User: The target is the energy transducer TonB from the Chryseobacterium group, possibly a single domain of it: MKIKITLIGLLLSIISYAQELPTTGVQTYSQNTKESKTNNNKVYTDVEQAPEFPGGINAFRKKFAENLDLSKIEAKGVVSSELSFTIEKDGTLTDLKAEGKNAQFNSSVIAAVKSIKMKWIPGKMDGGYVRSTFKMPLRMAFE

The starting nanobody is: QVQLQESGGGLVQAGGSLRLSCAASGNTFSIYVMGWYRQAPGKEREFVAAISRRGSAAYADSVKGRFTISRDNAKNTVYLQMNSLKPEDTAVYYCASLFDGYWGQGTQVTVSS

A model of the two together, with the target as the first chain:
Amino acid sequence: MKIKITLIGLLLSIISYAQELPTTGVQTYSQNTKESKTNNNKVYTDVEQAPEFPGGINAFRKKFAENLDLSKIEAKGVVSSELSFTIEKDGTLTDLKAEGKNAQFNSSVIAAVKSIKMKWIPGKMDGGYVRSTFKMPLRMAFE
Amino acid sequence: QVQLQESGGGLVQAGGSLRLSCAASGNTFSIYVMGWYRQAPGKEREFVAAISRRGSAAYADSVKGRFTISRDNAKNTVYLQMNSLKPEDTAVYYCASLFDGYWGQGTQVTVSS
């Protein structure tokens, strides 16, 4: 049975974080801190207005699919990855990751996203742009 | 919505060639990665080849070097050039969109000894 790539674009969902064990990058953006000026580095997972690609998620899907390179991927079985990145206050992307078992698929996903030059509209909180996360599961069946 | 129509199947002698075509209708991102699958009698459907909108391609090991996938984006058409055909290539060949899983109705390819 074939499973299509579902862009259930996980527009930032409501996630409450407790302060947790210090890991490298994760703990640097705790949302429990109330020092608003020093928290300009905070990455929000729960925002009042979600970040948006110009033209919407389908425009992002088209740009991503246009730039995806298949030639290096071992075409065997099902490949899957979770794409994630941070949308900065200026609409640029940082912390771009593709996490999955197929390294070649992950590399192609990352390269495809990097090829998209259009900036995102950042998320909003309290009337201002904030840094926020975006995640999207990806899957292609070569079976 | 995407509709896919295959053509170009038929009967061919071993060592021969066929070219399959798949016309796609619809204007969605789902046609950006297109491919071919095949199903032989009594077997599960298997992947044959895929092509991105920009022309990068992937192939199953069993067809590398013999089959070539290509596309004409102006016509929304994907092609499968099948050379050096073998009896084990006998199957119904399906065009598919790999992102959303739309399928054509299939075209029969029969390779005789």

How does it sit on the target?

Model: All structures and binding effects here are computed, not measured. Numbering runs sequentially along each chain, with no antibody scheme.

The binder's CDR1 lies against a target helix, with Phe29 on Arg61 and Lys62, and Tyr32 on Lys62, Ala65 and Glu66. In CDR2, Arg54 hydrogen-bonds to the target's Asn67 and Ser56 to the backbone of Leu70, whose loop Ser52 also touches. In CDR3, Leu98 rests on the target's Met140 and Phe142, and Phe99 on Ala65. From the framework, Tyr37 bonds to the target's Ala141 backbone, while Phe47 meets Ala75 and Phe142.

User: What happens with Tyr32Asn, Val33Tyr and Ala58Ile in the binder?

Model: Together they are predicted to impair binding severely, so the start remains the running best. Tyr32 gives up its ring against the helix, while Val33 and Ala58, which both graze the target's Leu70, grow larger. No reliable complex emerges, and no single substitution can be blamed.

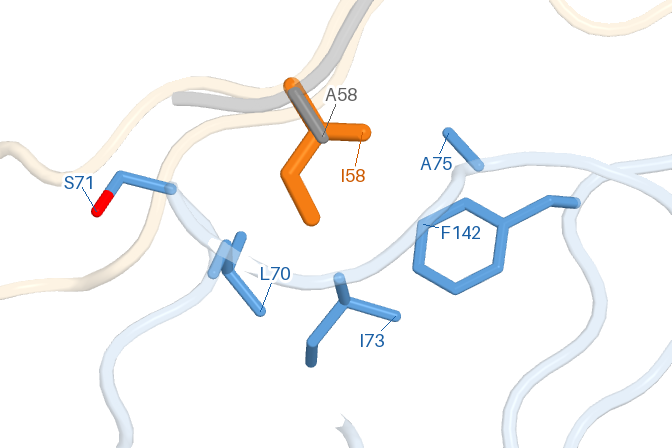
Ala58Ile overlaid on the earlier pose near the target's Leu70, Ala75 and Phe142, with the old side chain gray, the new one orange and target residues blue. Throughout, dashed lines are the polar contacts of just the one model drawn; only those that persist from model to model count as bonds in the text.

User: What about Phe99Leu and Asp100Leu?

Model: This pair is expected to reduce affinity sharply and is dropped. Beforehand, Phe99 lies on the target's Ala65 and Asp100 only brushes Ile5. The variant cannot be placed with confidence, leaving the cause open.

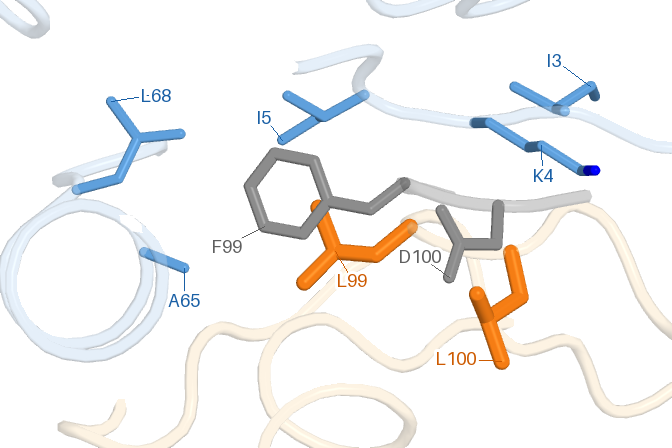
Phe99Leu and Asp100Leu near the target's Ile5, Ala65 and Leu68.

User: And Ile31Thr, Arg53Tyr and Phe99Leu?

Model: The combination is predicted to improve binding and becomes the running best. Tyr53 settles against the target's Glu66, which the arginine hardly reached. Leu99 meets Met140 instead of Ala65, a reasonable hydrophobic pairing. Position 31 makes no lasting contact either way. Elsewhere, Ser52 gains a hydrogen bond to the target's Leu68 backbone, and Ser56 one to Asp69. The credit belongs to the set.

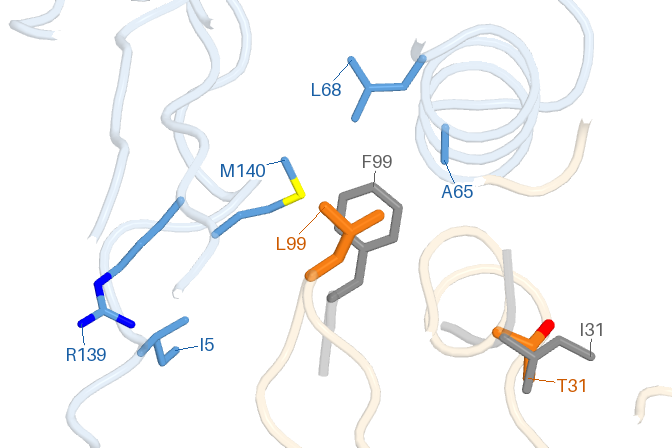
Phe99Leu and Ile31Thr, with the target's Ala65, Arg139 and Met140.

User: What does Asp100Leu alone do to that design?

Model: It is predicted to be very damaging and is not kept. Neither side chain holds a contact with the target, so the interface offers no explanation. It may also have contributed to the earlier result with Phe99Leu.

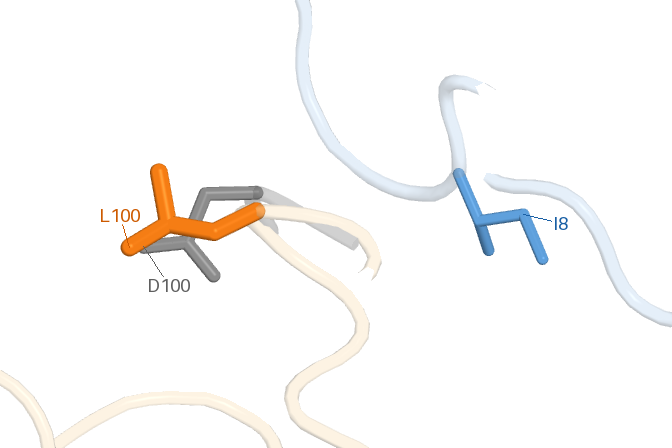
Asp100Leu near the target's Ile8, with the old binder overlaid on the new pose.

User: How do Thr28Ser and Leu98Thr fare?

Model: They are expected to reduce affinity, so the running best stands. Position 28 loses a faint touch on the target's Lys62. Thr98 leaves Met140 and Phe142 for Ile5, and the binder shifts, bringing its Trp103 onto the target's Ile3 and breaking the Ser52 bond to Leu68. A short, polar threonine probably covers the hydrophobic patch less well than leucine, though it is not tested alone.

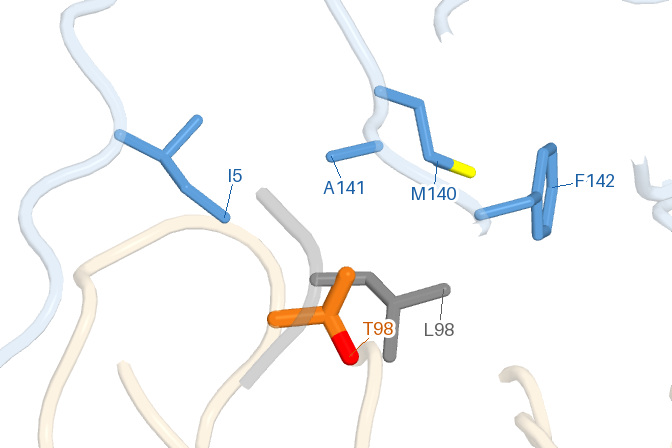
Leu98Thr, with the target's Ile5, Met140 and Phe142.

User: Suppose CDR2 takes Ser52Val and Arg54Leu.

Model: That variant is predicted to impair binding heavily, gives no dependable pose and is set aside. In the running best, Ser52 bonds to the target's Leu68 backbone, while Arg54 forms a salt bridge with Glu66 and hydrogen bonds to its backbone and to Asn67. Hydrocarbon side chains can do none of this, which plausibly explains the loss.

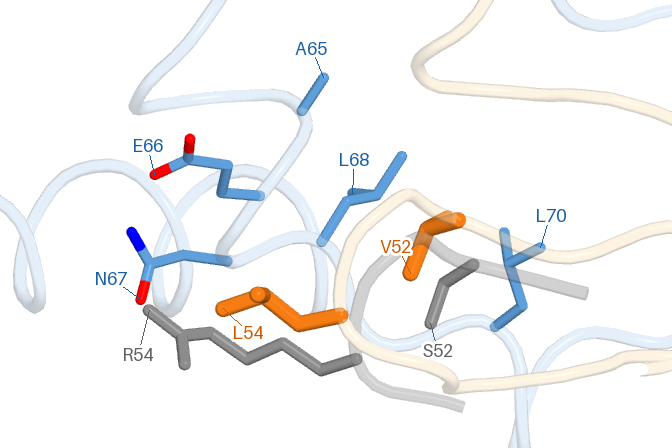
Ser52Val and Arg54Leu beside the target's Glu66, Asn67, Leu68 and Leu70.

User: What about Ala57Thr?

Model: It is expected to enhance affinity and joins the running best. Like alanine, threonine only skims the target's Leu70 and Ser71, so the benefit may be indirect. Ser56 now leans on Leu70 and Leu99 on Ala65, while Tyr37 loses contact with Glu143 and Ser52 loses its Leu68 bond. That bond therefore seems dispensable.

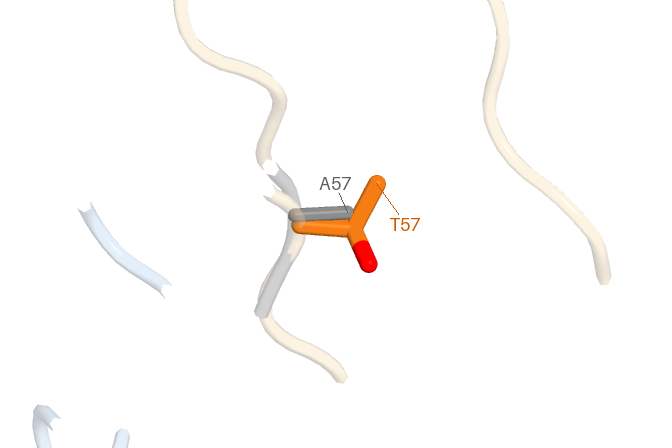
Ala57Thr, with no target residue near enough to be drawn.

User: And Tyr32Glu together with Asp100Leu?

Model: The pair is predicted to be advantageous, and both are carried forward. Glu32 keeps just a light touch on the target's Ala65, where tyrosine also covered Lys62 and Glu66. Neighbouring binder residues step in: Thr31 bonds to the Lys62 backbone and lies against Glu66, and Val33 reaches Met140, although Phe29 leaves Arg61 and Ala65. Removing the ring may let CDR1 reseat. Leu100 still has no stable partner, and given its earlier results, its effect appears to depend on the surrounding sequence.

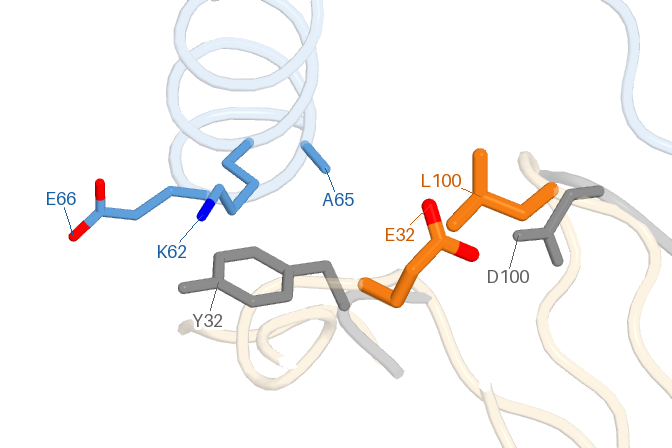
Tyr32Glu and Asp100Leu, with the target's Lys62, Ala65 and Glu66.

User: What comes of Tyr53Gln and Leu99Ile?

Model: A steep drop in affinity is expected, and neither is retained. Tyr53 had been resting on the target's Glu66, and Leu99 on Phe64, Ala65 and Met140. Glutamine lacks the flat ring and isoleucine branches nearer the backbone, so either could spoil the fit, but no trustworthy pose shows which.

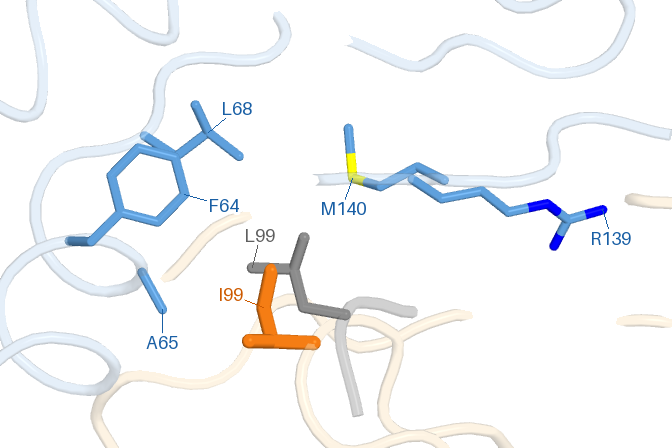
Leu99Ile overlaid on the earlier pose, near the target's Phe64, Ala65 and Met140.

User: How about Val33Ile and Ser52Glu?

Model: These are predicted to be highly damaging and are discarded, with no convincing complex to inspect. Val33 sits against the target's Leu70 and Met140, and Ser52 against Leu70. Every enlargement tried at either position belongs to a variant that fares badly, suggesting tight space, though each has companions. Glutamate would also bring negative charge near the target's Asp69.

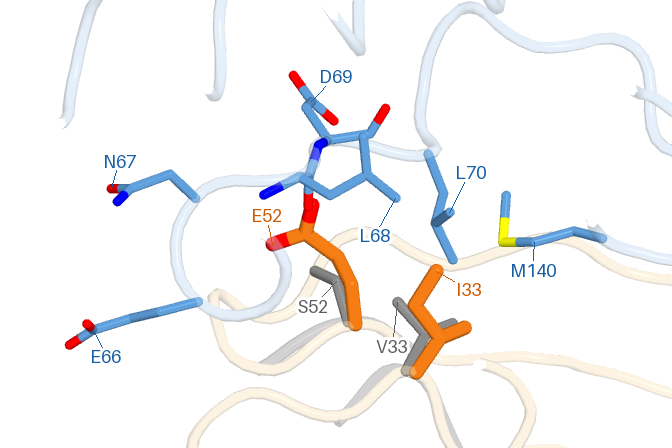
Val33Ile and Ser52Glu overlaid on the earlier pose, beside the target's Asp69, Leu70 and Met140.

User: What do Phe29Leu and Ala58Ile do?

Model: They are predicted to improve binding, giving a new running best. Alanine at 58 only grazed the target, whereas isoleucine nestles against Ile73, Glu74, Ala75 and Phe142, a largely hydrophobic surface. Position 29 is off the target before and after, but the binder's Asn27 gains hydrogen bonds to Lys62. The binder's Asp61 loses a salt bridge with the target's Lys76. Ile58 is the likelier contributor, though it is not isolated, and its earlier poor showing may reflect its companions or background.

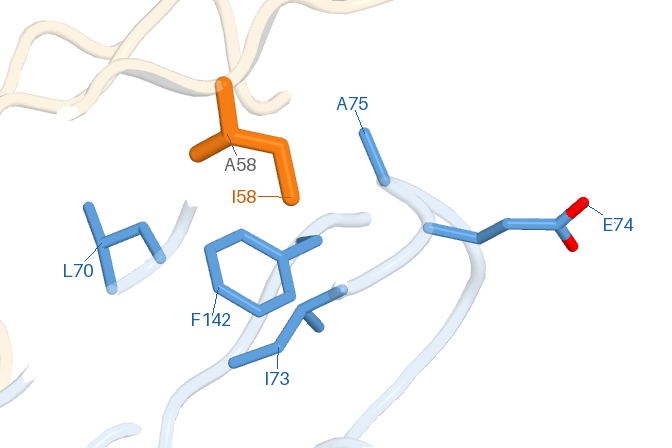
Ala58Ile with the target's Ile73, Glu74, Ala75 and Phe142, the old binder overlaid on the new pose.

User: And Arg54Tyr with Ser56Asp?

Model: Binding is predicted to be badly impaired, with no well-defined pose, so the running best holds. Tyrosine cannot reproduce the Arg54 salt bridge to the target's Glu66. Ser56 bonds to Asp69 and the Leu70 backbone, and an aspartate there would probably repel Asp69.

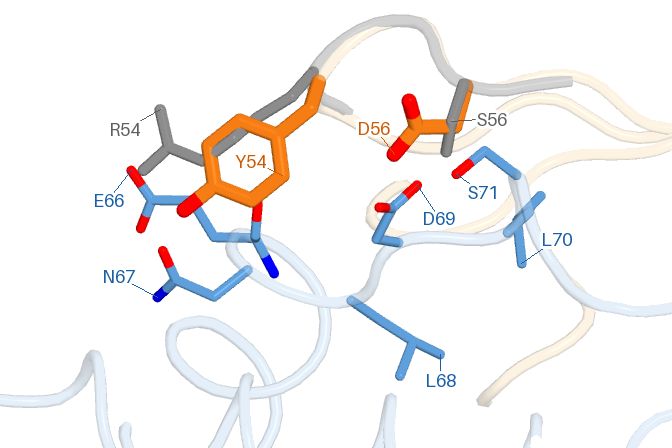
Arg54Tyr and Ser56Asp overlaid on the earlier pose, near the target's Glu66, Asn67, Asp69 and Leu70.

User: What about Ala50Val, Ser56Lys and Tyr59Met?

Model: The trio is expected to reduce affinity greatly and is left behind. Ala50 lightly touches the target's Leu70 and Phe142, and Tyr59 brushes Ala75. Lysine might complement Asp69 in charge, yet it may be too long for the serine's place. With the complex unresolved, that remains a guess.

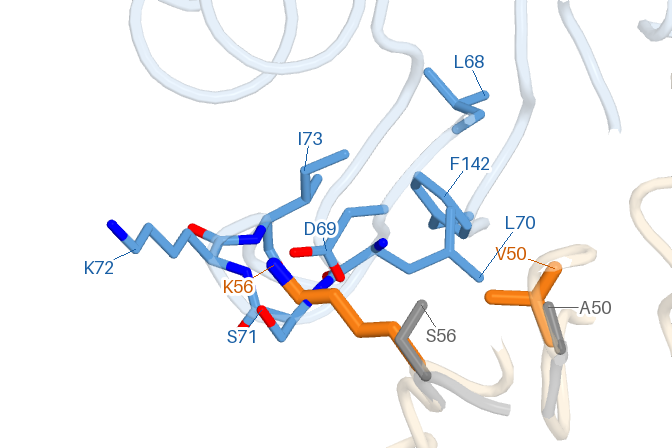
Ser56Lys and Ala50Val overlaid on the earlier pose, with the target's Asp69, Leu70 and Phe142.

User: What does Ser56Thr do by itself?

Model: It is predicted to be severely damaging and is not adopted; no credible pose remains. Threonine keeps the hydroxyl but adds a methyl group. Ser56 lies close against the target's Leu70 and Ser71 while bonding to Asp69, so there is probably no spare room, consistent with the aspartate and lysine variants.

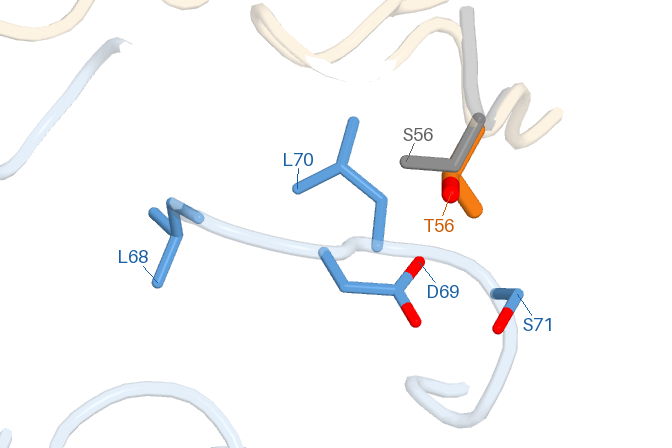
Ser56Thr overlaid on the earlier pose, beside the target's Asp69, Leu70 and Ser71.

User: And Thr31Leu with Ile58Pro?

Model: A large loss of affinity is expected, leaving the running best unchanged. Leucine lacks the hydroxyl that Thr31 can offer the target's Lys62 backbone. Proline would cover less of Ile73, Ala75 and Phe142 and could distort the binder's backbone. The pose is too uncertain to separate these possibilities.

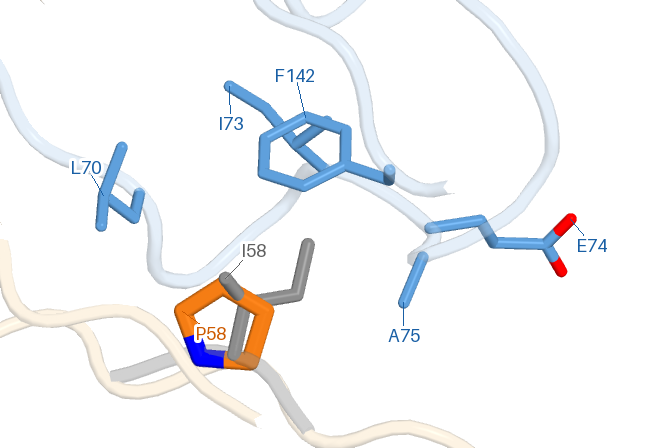
Ile58Pro overlaid on the earlier pose, near the target's Ile73, Ala75 and Phe142.

User: Which design is best overall?

Model: It carries Phe29Leu, Ile31Thr, Tyr32Glu, Arg53Tyr, Ala57Thr, Ala58Ile, Phe99Leu and Asp100Leu. It is predicted to bind far better than the start, with a confidently modelled interface.

Its sequence is: QVQLQESGGGLVQAGGSLRLSCAASGNTLSTEVMGWYRQAPGKEREFVAAISYRGSTIYADSVKGRFTISRDNAKNTVYLQMNSLKPEDTAVYYCASLLLGYWGQGTQVTVSS

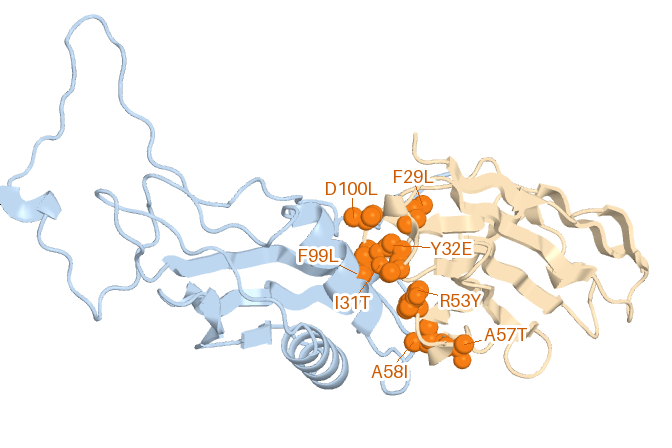
The whole final complex, with the target pale blue, the binder pale orange and side chains that differ from the start as orange spheres.

User: What does this target want from a binder?

Model: The predictions favor polar partners along the target's helix and following loop. The binder's Asn27, Ser30 and Thr31 hydrogen-bond to Lys62, Tyr53 covers Glu66, and Arg54 supplies positive charge and hydrogen bonds for Glu66 and Asn67. Serine at 56, facing Asp69 and Leu70, has the most direct support, since even threonine is predicted to be damaging.

They also favor well-fitted aliphatic side chains on the hydrophobic surface: Val33 against the target's Leu70 and Met140, Ile58 against Ile73, Ala75 and Phe142, Leu98 against Met140 and Phe142, and Leu99 against Phe64, Ala65 and Met140. The framework's Tyr37 and Phe47 hold the target's stretch from Ala141 to Glu143.

Above all, avoid enlarging binder position 56. On evidence from combined substitutions, also avoid extra bulk at 33 and 52, loss of the charge at 54, a short polar residue at 98 and proline at 58. Judge substitutions in context, since Asp100Leu appears in both favored and disfavored variants.